# Editing a minibinder against a Streptomyces ANTAR domain-containing protein

The starting design is an 88-residue minibinder that lays its second and third helices against a helical face of an ANTAR domain-containing protein from Streptomyces.

Target sequence: MKLSSATDPVTDELARSEHARLHRALAARATINMAEGALAVLGHLPIEEAGLVLADVARRLRVDAHLVAEHVLNLVQGIAVPDAVYGELHRVLDEYRPDGRDAADRLPE

Starting design: PNVDDLKKEMEDFVVKAVSDMEGEDKKIVEKLLLVFVDSQIKEVKKQLKKLGLEATDELLEDIGEILKGLILTPKEDVVKALDIVRNN

Binder helix 2 runs along the target's Leu22, Leu26, Arg29 and Asn33, while helix 3 reaches across the target's His23, Met34, Gly37, Val41 and Leu42. Every structure and reported effect comes from a computer model's prediction of the interface, and none is measured. Each step edits the incumbent, the best design so far.

## Step 1: V85A

Problem: What follows from shortening Val85, near the end of binder helix 3, to alanine?

Solution: V85A is predicted to be neutral, so the starting design stays. Valine rests against target Val41 and Leu42, which alanine only grazes, suggesting that this packing is dispensable.

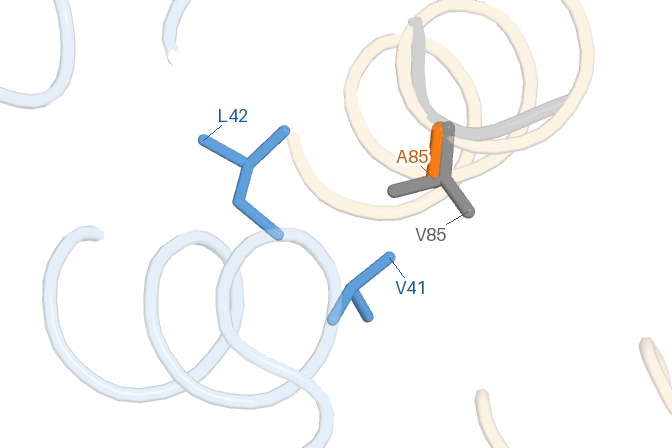
V85A beside target Val41 and Leu42, with the old side chain gray, the new one orange and target residues blue. These views use one predicted model apiece and draw its polar contacts as dashes; the text counts only contacts that most of the models share.

## Step 2: I66T/V78L

Problem: How does binder helix 3 fare with threonine at 66 and leucine at 78?

Solution: The pair is predicted to be beneficial and is carried forward. Thr66 keeps isoleucine's contact with target His23 and adds a hydrogen bond. Leu78, like valine, covers target Gly37, whose lack of a side chain leaves room for a longer partner. Elsewhere, binder Glu43 gains a salt bridge to target Arg29. This step alone cannot divide the credit.

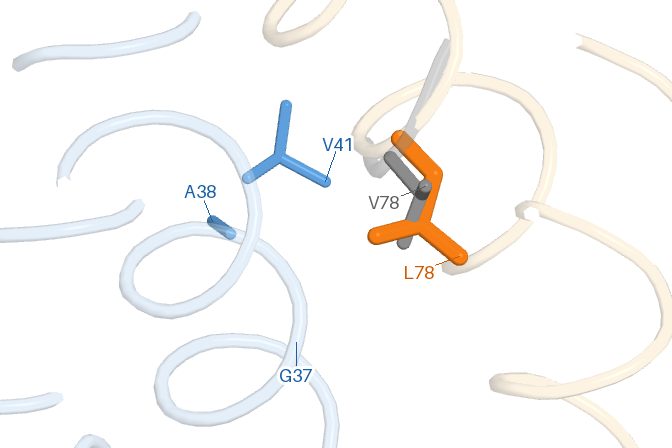
V78L with target Gly37, Ala38 and Val41.

## Step 3: V35D

Problem: What does a negative charge do in place of Val35 on binder helix 2?

Solution: The predicted effect is neutral, and valine is retained. Both side chains merely brush target Ile47, so the aspartate probably escapes the cost of burial.

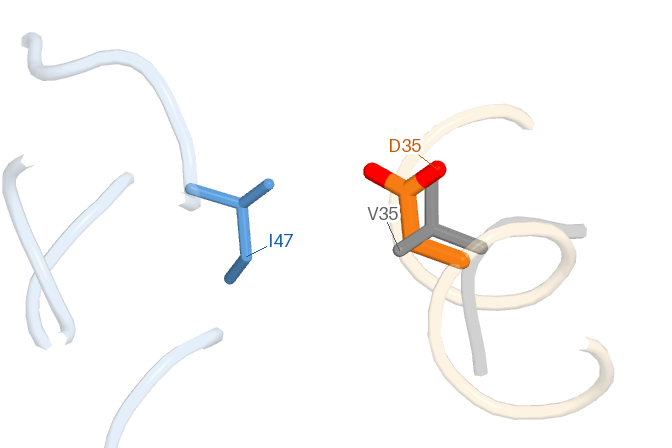
V35D near target Ile47.

## Step 4: E54Q/I84F

Problem: What if the binder's loop residue Glu54 becomes glutamine and Ile84 on helix 3 becomes phenylalanine?

Solution: Together they are predicted to be deleterious, and both are dropped. Neither residue at 54 holds a lasting target contact. Ile84 fits against target Leu42, Val76 and Pro108, whereas phenylalanine keeps only Leu42. A poorly fitting ring is the likelier cause, though the edits are not tested separately.

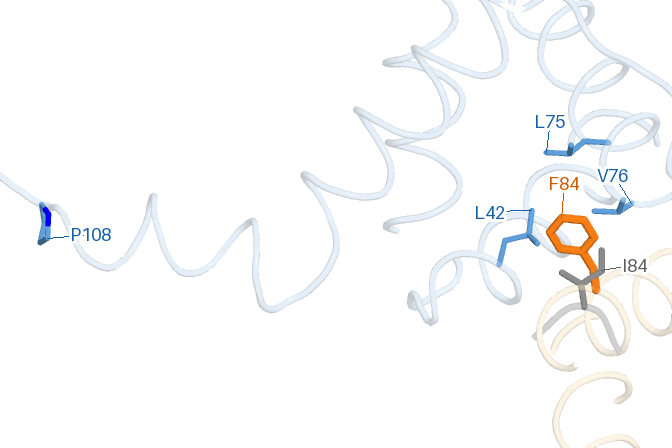
I84F among target Leu42, Val76 and Pro108.

## Step 5: E43D

Problem: Does it matter if Glu43 on binder helix 2 shortens to aspartate?

Solution: E43D is predicted to be neutral, leaving the incumbent in place. Aspartate still touches target Arg29 but loses the salt bridge to it, along with the contact to target Leu26. The charge pair therefore seems to contribute little.

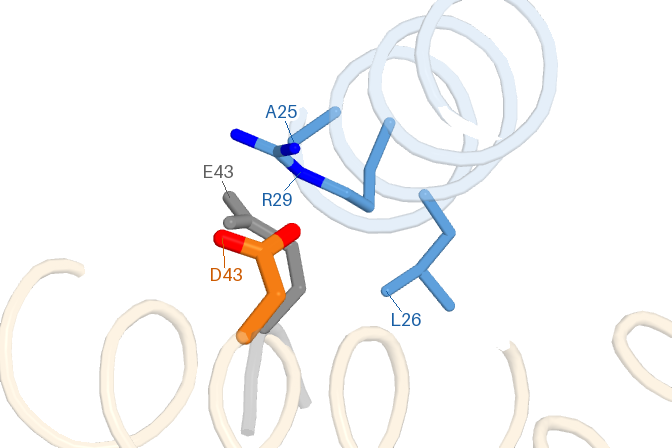
E43D with target Ala25, Leu26 and Arg29.

## Step 6: F36Q/S39L

Problem: What comes of glutamine for Phe36 and leucine for Ser39 on binder helix 2?

Solution: The prediction is neutral, and neither is kept. Originally Phe36 lies against target Ala30 and Asn33, and Ser39 hydrogen-bonds to that asparagine. Both new residues touch Asn33, with Gln36 bonding to its backbone, so the exchange of polar and nonpolar roles may balance out.

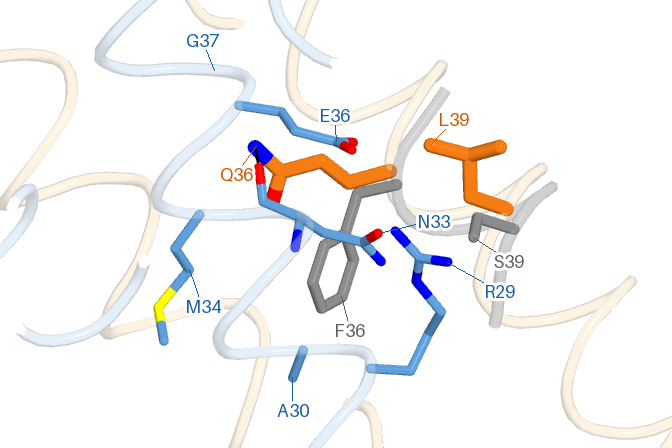
F36Q/S39L around target Ala30, Asn33 and Met34.

## Step 7: T66I

Problem: What happens when Thr66 on binder helix 3 returns to isoleucine?

Solution: The reversal is predicted to be neutral, so Thr66 remains. Isoleucine touches target His23 without the hydrogen bond. Because this variant differs from the start only by V78L, the leucine appears to account for most of the gain in step 2.

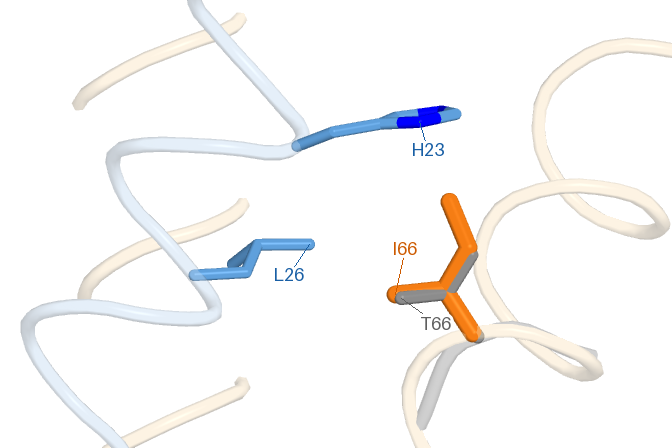
T66I beside target His23 and Leu26.

## Step 8: K26G

Problem: How does binder helix 2 respond to glycine in place of Lys26?

Solution: A neutral effect is predicted, and lysine stays. Neither residue engages the target steadily. Glycine tends to loosen helices, but no such cost registers here.

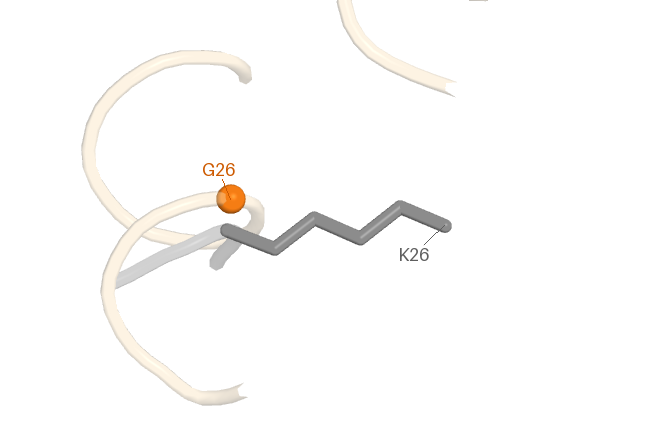
K26G, with no target residue near enough to draw.

## Step 9: L51V

Problem: What does valine do in place of Leu51, at the end of binder helix 2?

Solution: L51V is predicted to be neutral and is not adopted. Leucine's contacts with target Arg21 and Leu22 give way to one with target Glu18, suggesting an adaptable edge of the interface.

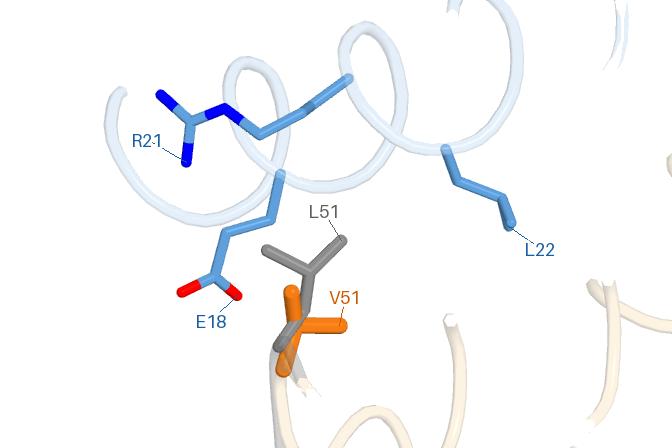
L51V with target Glu18, Arg21 and Leu22.

## Step 10: A81I

Problem: What if Ala81 on binder helix 3 grows into isoleucine?

Solution: This edit is predicted to be neutral, so alanine stays. Isoleucine keeps target Val41 and Leu42 and also reaches Ala38. However, binder Asp77 loses its hydrogen bond to target Gln77, and binder Ile84 parts from target Leu42, perhaps cancelling the added packing.

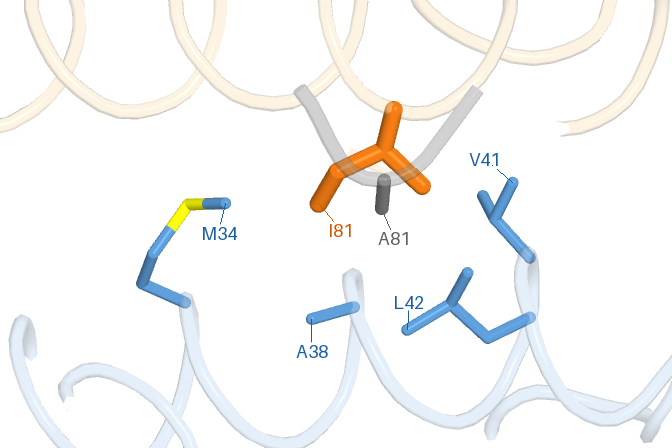
A81I against target Ala38, Val41 and Leu42.

## Step 11: S39V/L67R

Problem: How does the binder fare with valine for Ser39 on helix 2 and arginine for Leu67 on helix 3?

Solution: The combination is predicted to be deleterious and is discarded. Val39 trades serine's hydrogen bond to target Asn33 for packing against target Asn33 and Ile47. Arg67 presses on target Leu26, which leucine hardly reaches, and the binder shifts position. Step 6 tolerates losing Ser39, so valine's branched shape or a charge beside a nonpolar surface may be responsible.

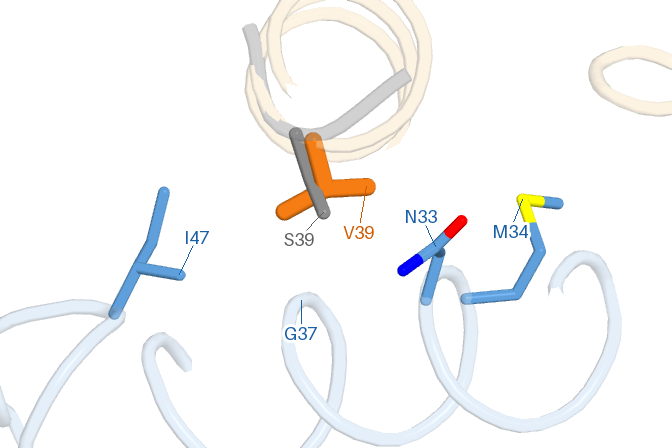
S39V near target Asn33 and Ile47, with the old binder laid onto the new pose.

## Step 12: A81G

Problem: What if Ala81 on binder helix 3 becomes glycine?

Solution: A81G is predicted to be strongly deleterious, and the incumbent stands. Its packing against target Val41 and Leu42 disappears, and the binder moves so that Gly81 forms a backbone hydrogen bond with target Val76. Hydrogen bonds to target Asn33 and His23 are lost elsewhere. Since isoleucine is tolerated, this position probably needs at least a methyl group, for packing, helix stability or both.

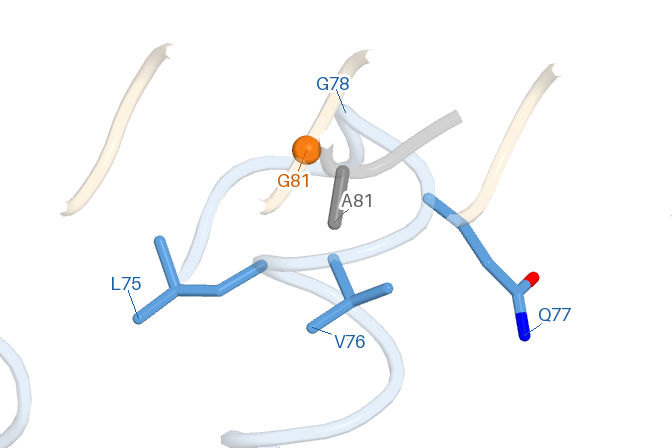
A81G near target Val76 and Gln77, with the old binder superimposed on the new pose.

## Step 13: L48Y

Problem: What is the effect of tyrosine for Leu48 on binder helix 2?

Solution: It is predicted to be neutral, and leucine is retained. Either residue only skims target Leu22, so the ring finds no new partner.

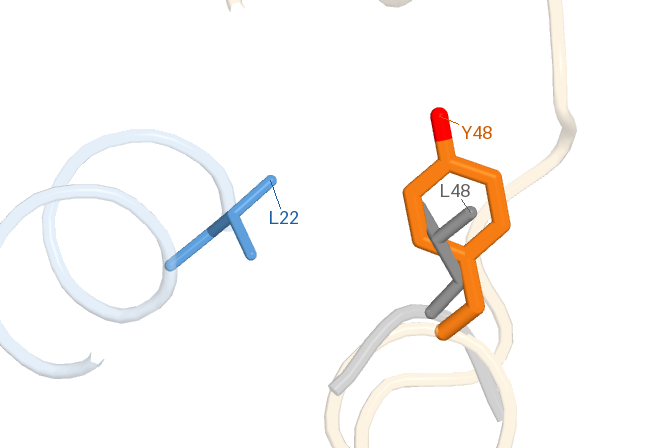
L48Y near target Leu22.

## Step 14: L70F

Problem: How does phenylalanine compare with Leu70 on binder helix 3?

Solution: The swap is predicted to be neutral and is left behind. The ring adds target Ala27 to leucine's contacts with target Leu26 and Ala30. Meanwhile binder Phe36 moves from target Ala30 to Gly37, so the packing may simply be redistributed.

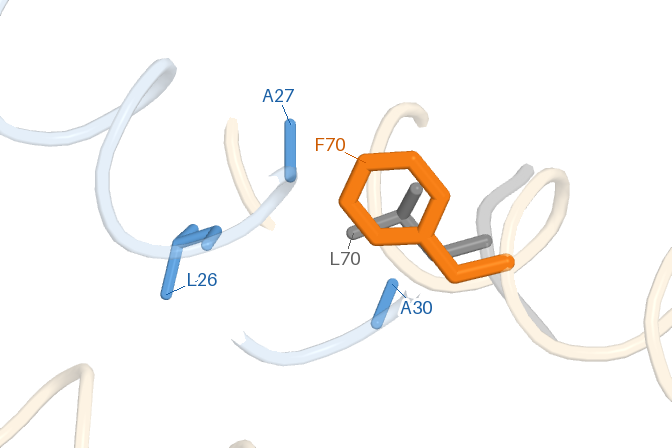
L70F over target Leu26, Ala27 and Ala30.

## Step 15: L51M

Problem: What does methionine do in place of Leu51 on binder helix 2?

Solution: L51M is predicted to be neutral, and the incumbent is unchanged. Similar in size and also nonpolar, methionine reproduces leucine's contacts with target Arg21 and Leu22.

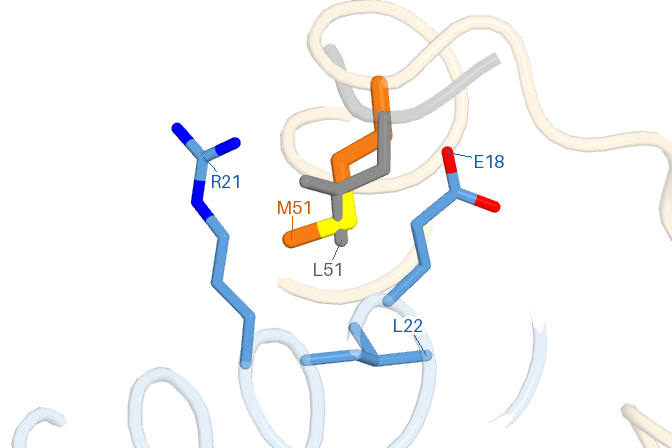
L51M with target Glu18, Arg21 and Leu22.

## Step 16: D77I

Problem: What follows when Asp77 on binder helix 3 becomes isoleucine?

Solution: D77I is predicted to be beneficial and joins the incumbent. Aspartate touches target Leu73 and hydrogen-bonds to target Gln77, while isoleucine packs against both. Replacing a charge beside that leucine with a hydrocarbon plausibly outweighs the lost bond.

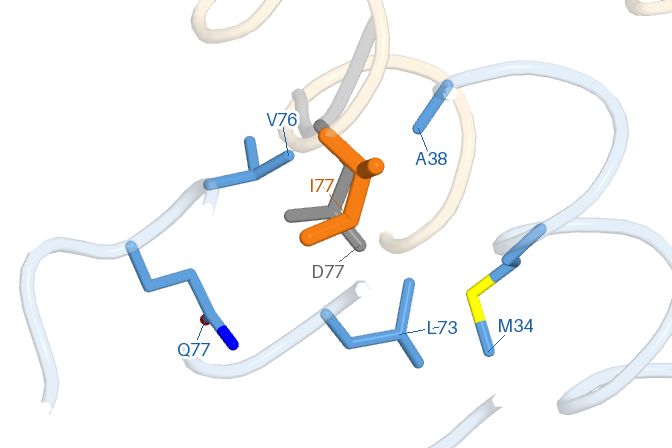
D77I among target Leu73, Val76 and Gln77.

## Step 17: L53F

Problem: What happens with phenylalanine for Leu53, in the loop between binder helices 2 and 3?

Solution: The outcome is predicted to be neutral, so leucine stays. Its contacts with target Glu18 and His19 vanish, and binder Leu51 also lets go of target Arg21 and Leu22. This end of the interface apparently bears little load.

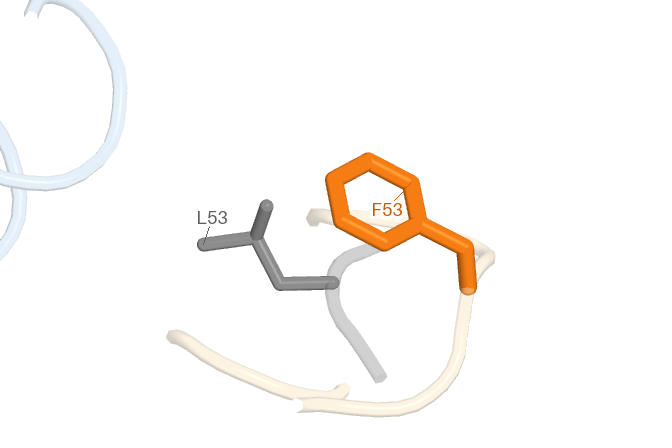
L53F, with the old binder laid onto the new pose and no target residue close enough to draw.

## Step 18: I28Y/I84E

Problem: How does the binder respond to tyrosine for Ile28 on helix 2 and glutamate for Ile84 on helix 3?

Solution: These edits are predicted to be deleterious, and neither is kept. Tyr28 settles against target Val41, which isoleucine only grazes. Glu84, however, gives up close packing with target Leu42, Val76 and Pro108. A charge probably suits that nonpolar patch poorly, although a cost from the tyrosine cannot be excluded.

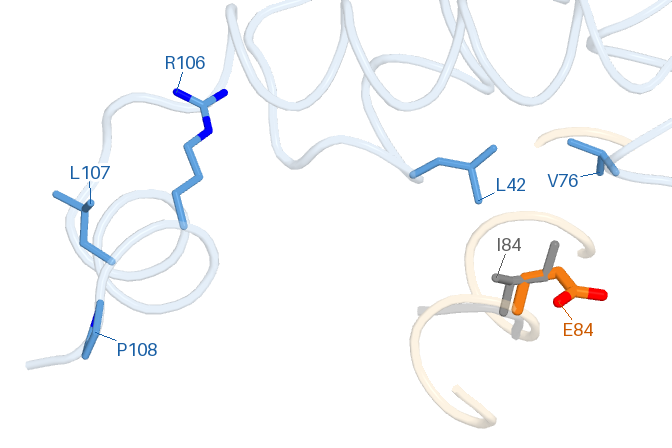
I84E with target Leu42, Val76 and Pro108.

## Step 19: P74F

Problem: What comes of replacing Pro74 on binder helix 3 with phenylalanine?

Solution: P74F is predicted to be beneficial and is adopted. Proline touches target Met34, whereas phenylalanine spans target Met34 and Gly37. Binder Phe36 and Leu70 also close around the methionine, though binder Asp62 loses a hydrogen bond to target His23. A fuller hydrophobic cluster may explain the gain, and removing proline may also regularize the helix.

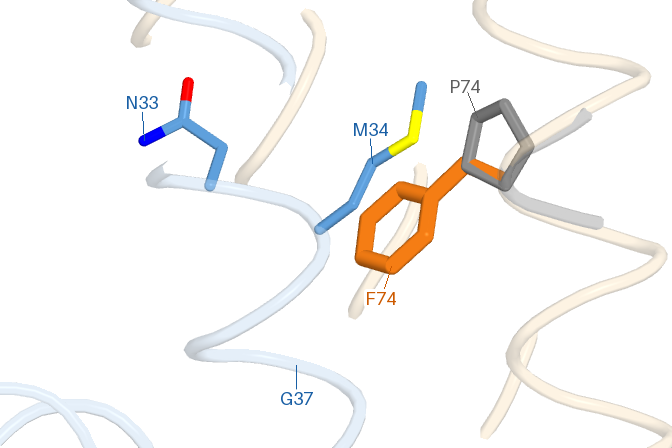
P74F beside target Asn33, Met34 and Gly37.

## The design with I66T/P74F/D77I/V78L

The best design overall comes from step 19, and its combined edits are predicted to be strongly beneficial relative to the start, with a confidently modelled interface.

Final design: PNVDDLKKEMEDFVVKAVSDMEGEDKKIVEKLLLVFVDSQIKEVKKQLKKLGLEATDELLEDIGETLKGLILTFKEILVKALDIVRNN

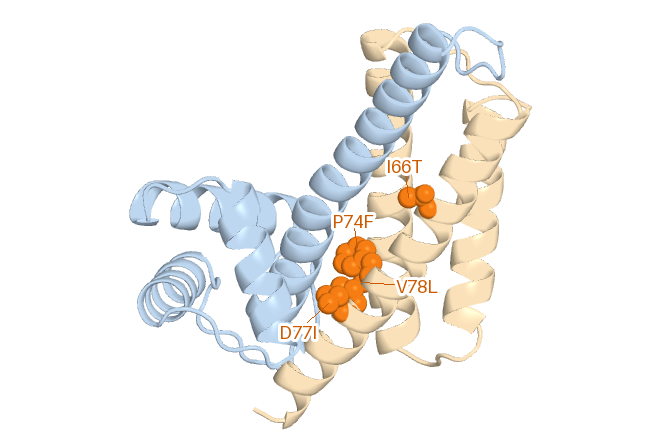
The whole final complex, with the target pale blue, the binder pale orange and side chains that differ from the start as orange spheres.

## What this target wants from a binder

The predictions favor nonpolar packing from binder helix 3: phenylalanine at 74 over target Met34 and Gly37, isoleucine at 77 against target Leu73, and leucine at 78 over target Gly37. They also favor alanine or isoleucine at 81, facing target Val41 and Leu42, and probably isoleucine at 84, against target Leu42 and Val76.

Individual polar links seem less important, since binder Glu43's salt bridge and Thr66's hydrogen bond can each go with little predicted effect. Binder positions 26, 35, 48, 51, 53, 70 and 85 tolerate the replacements tried.

The clearest thing to avoid is glycine at 81. Phenylalanine or glutamate at 84, valine at 39 and arginine at 67 are also suspect, although each appears only alongside a second edit.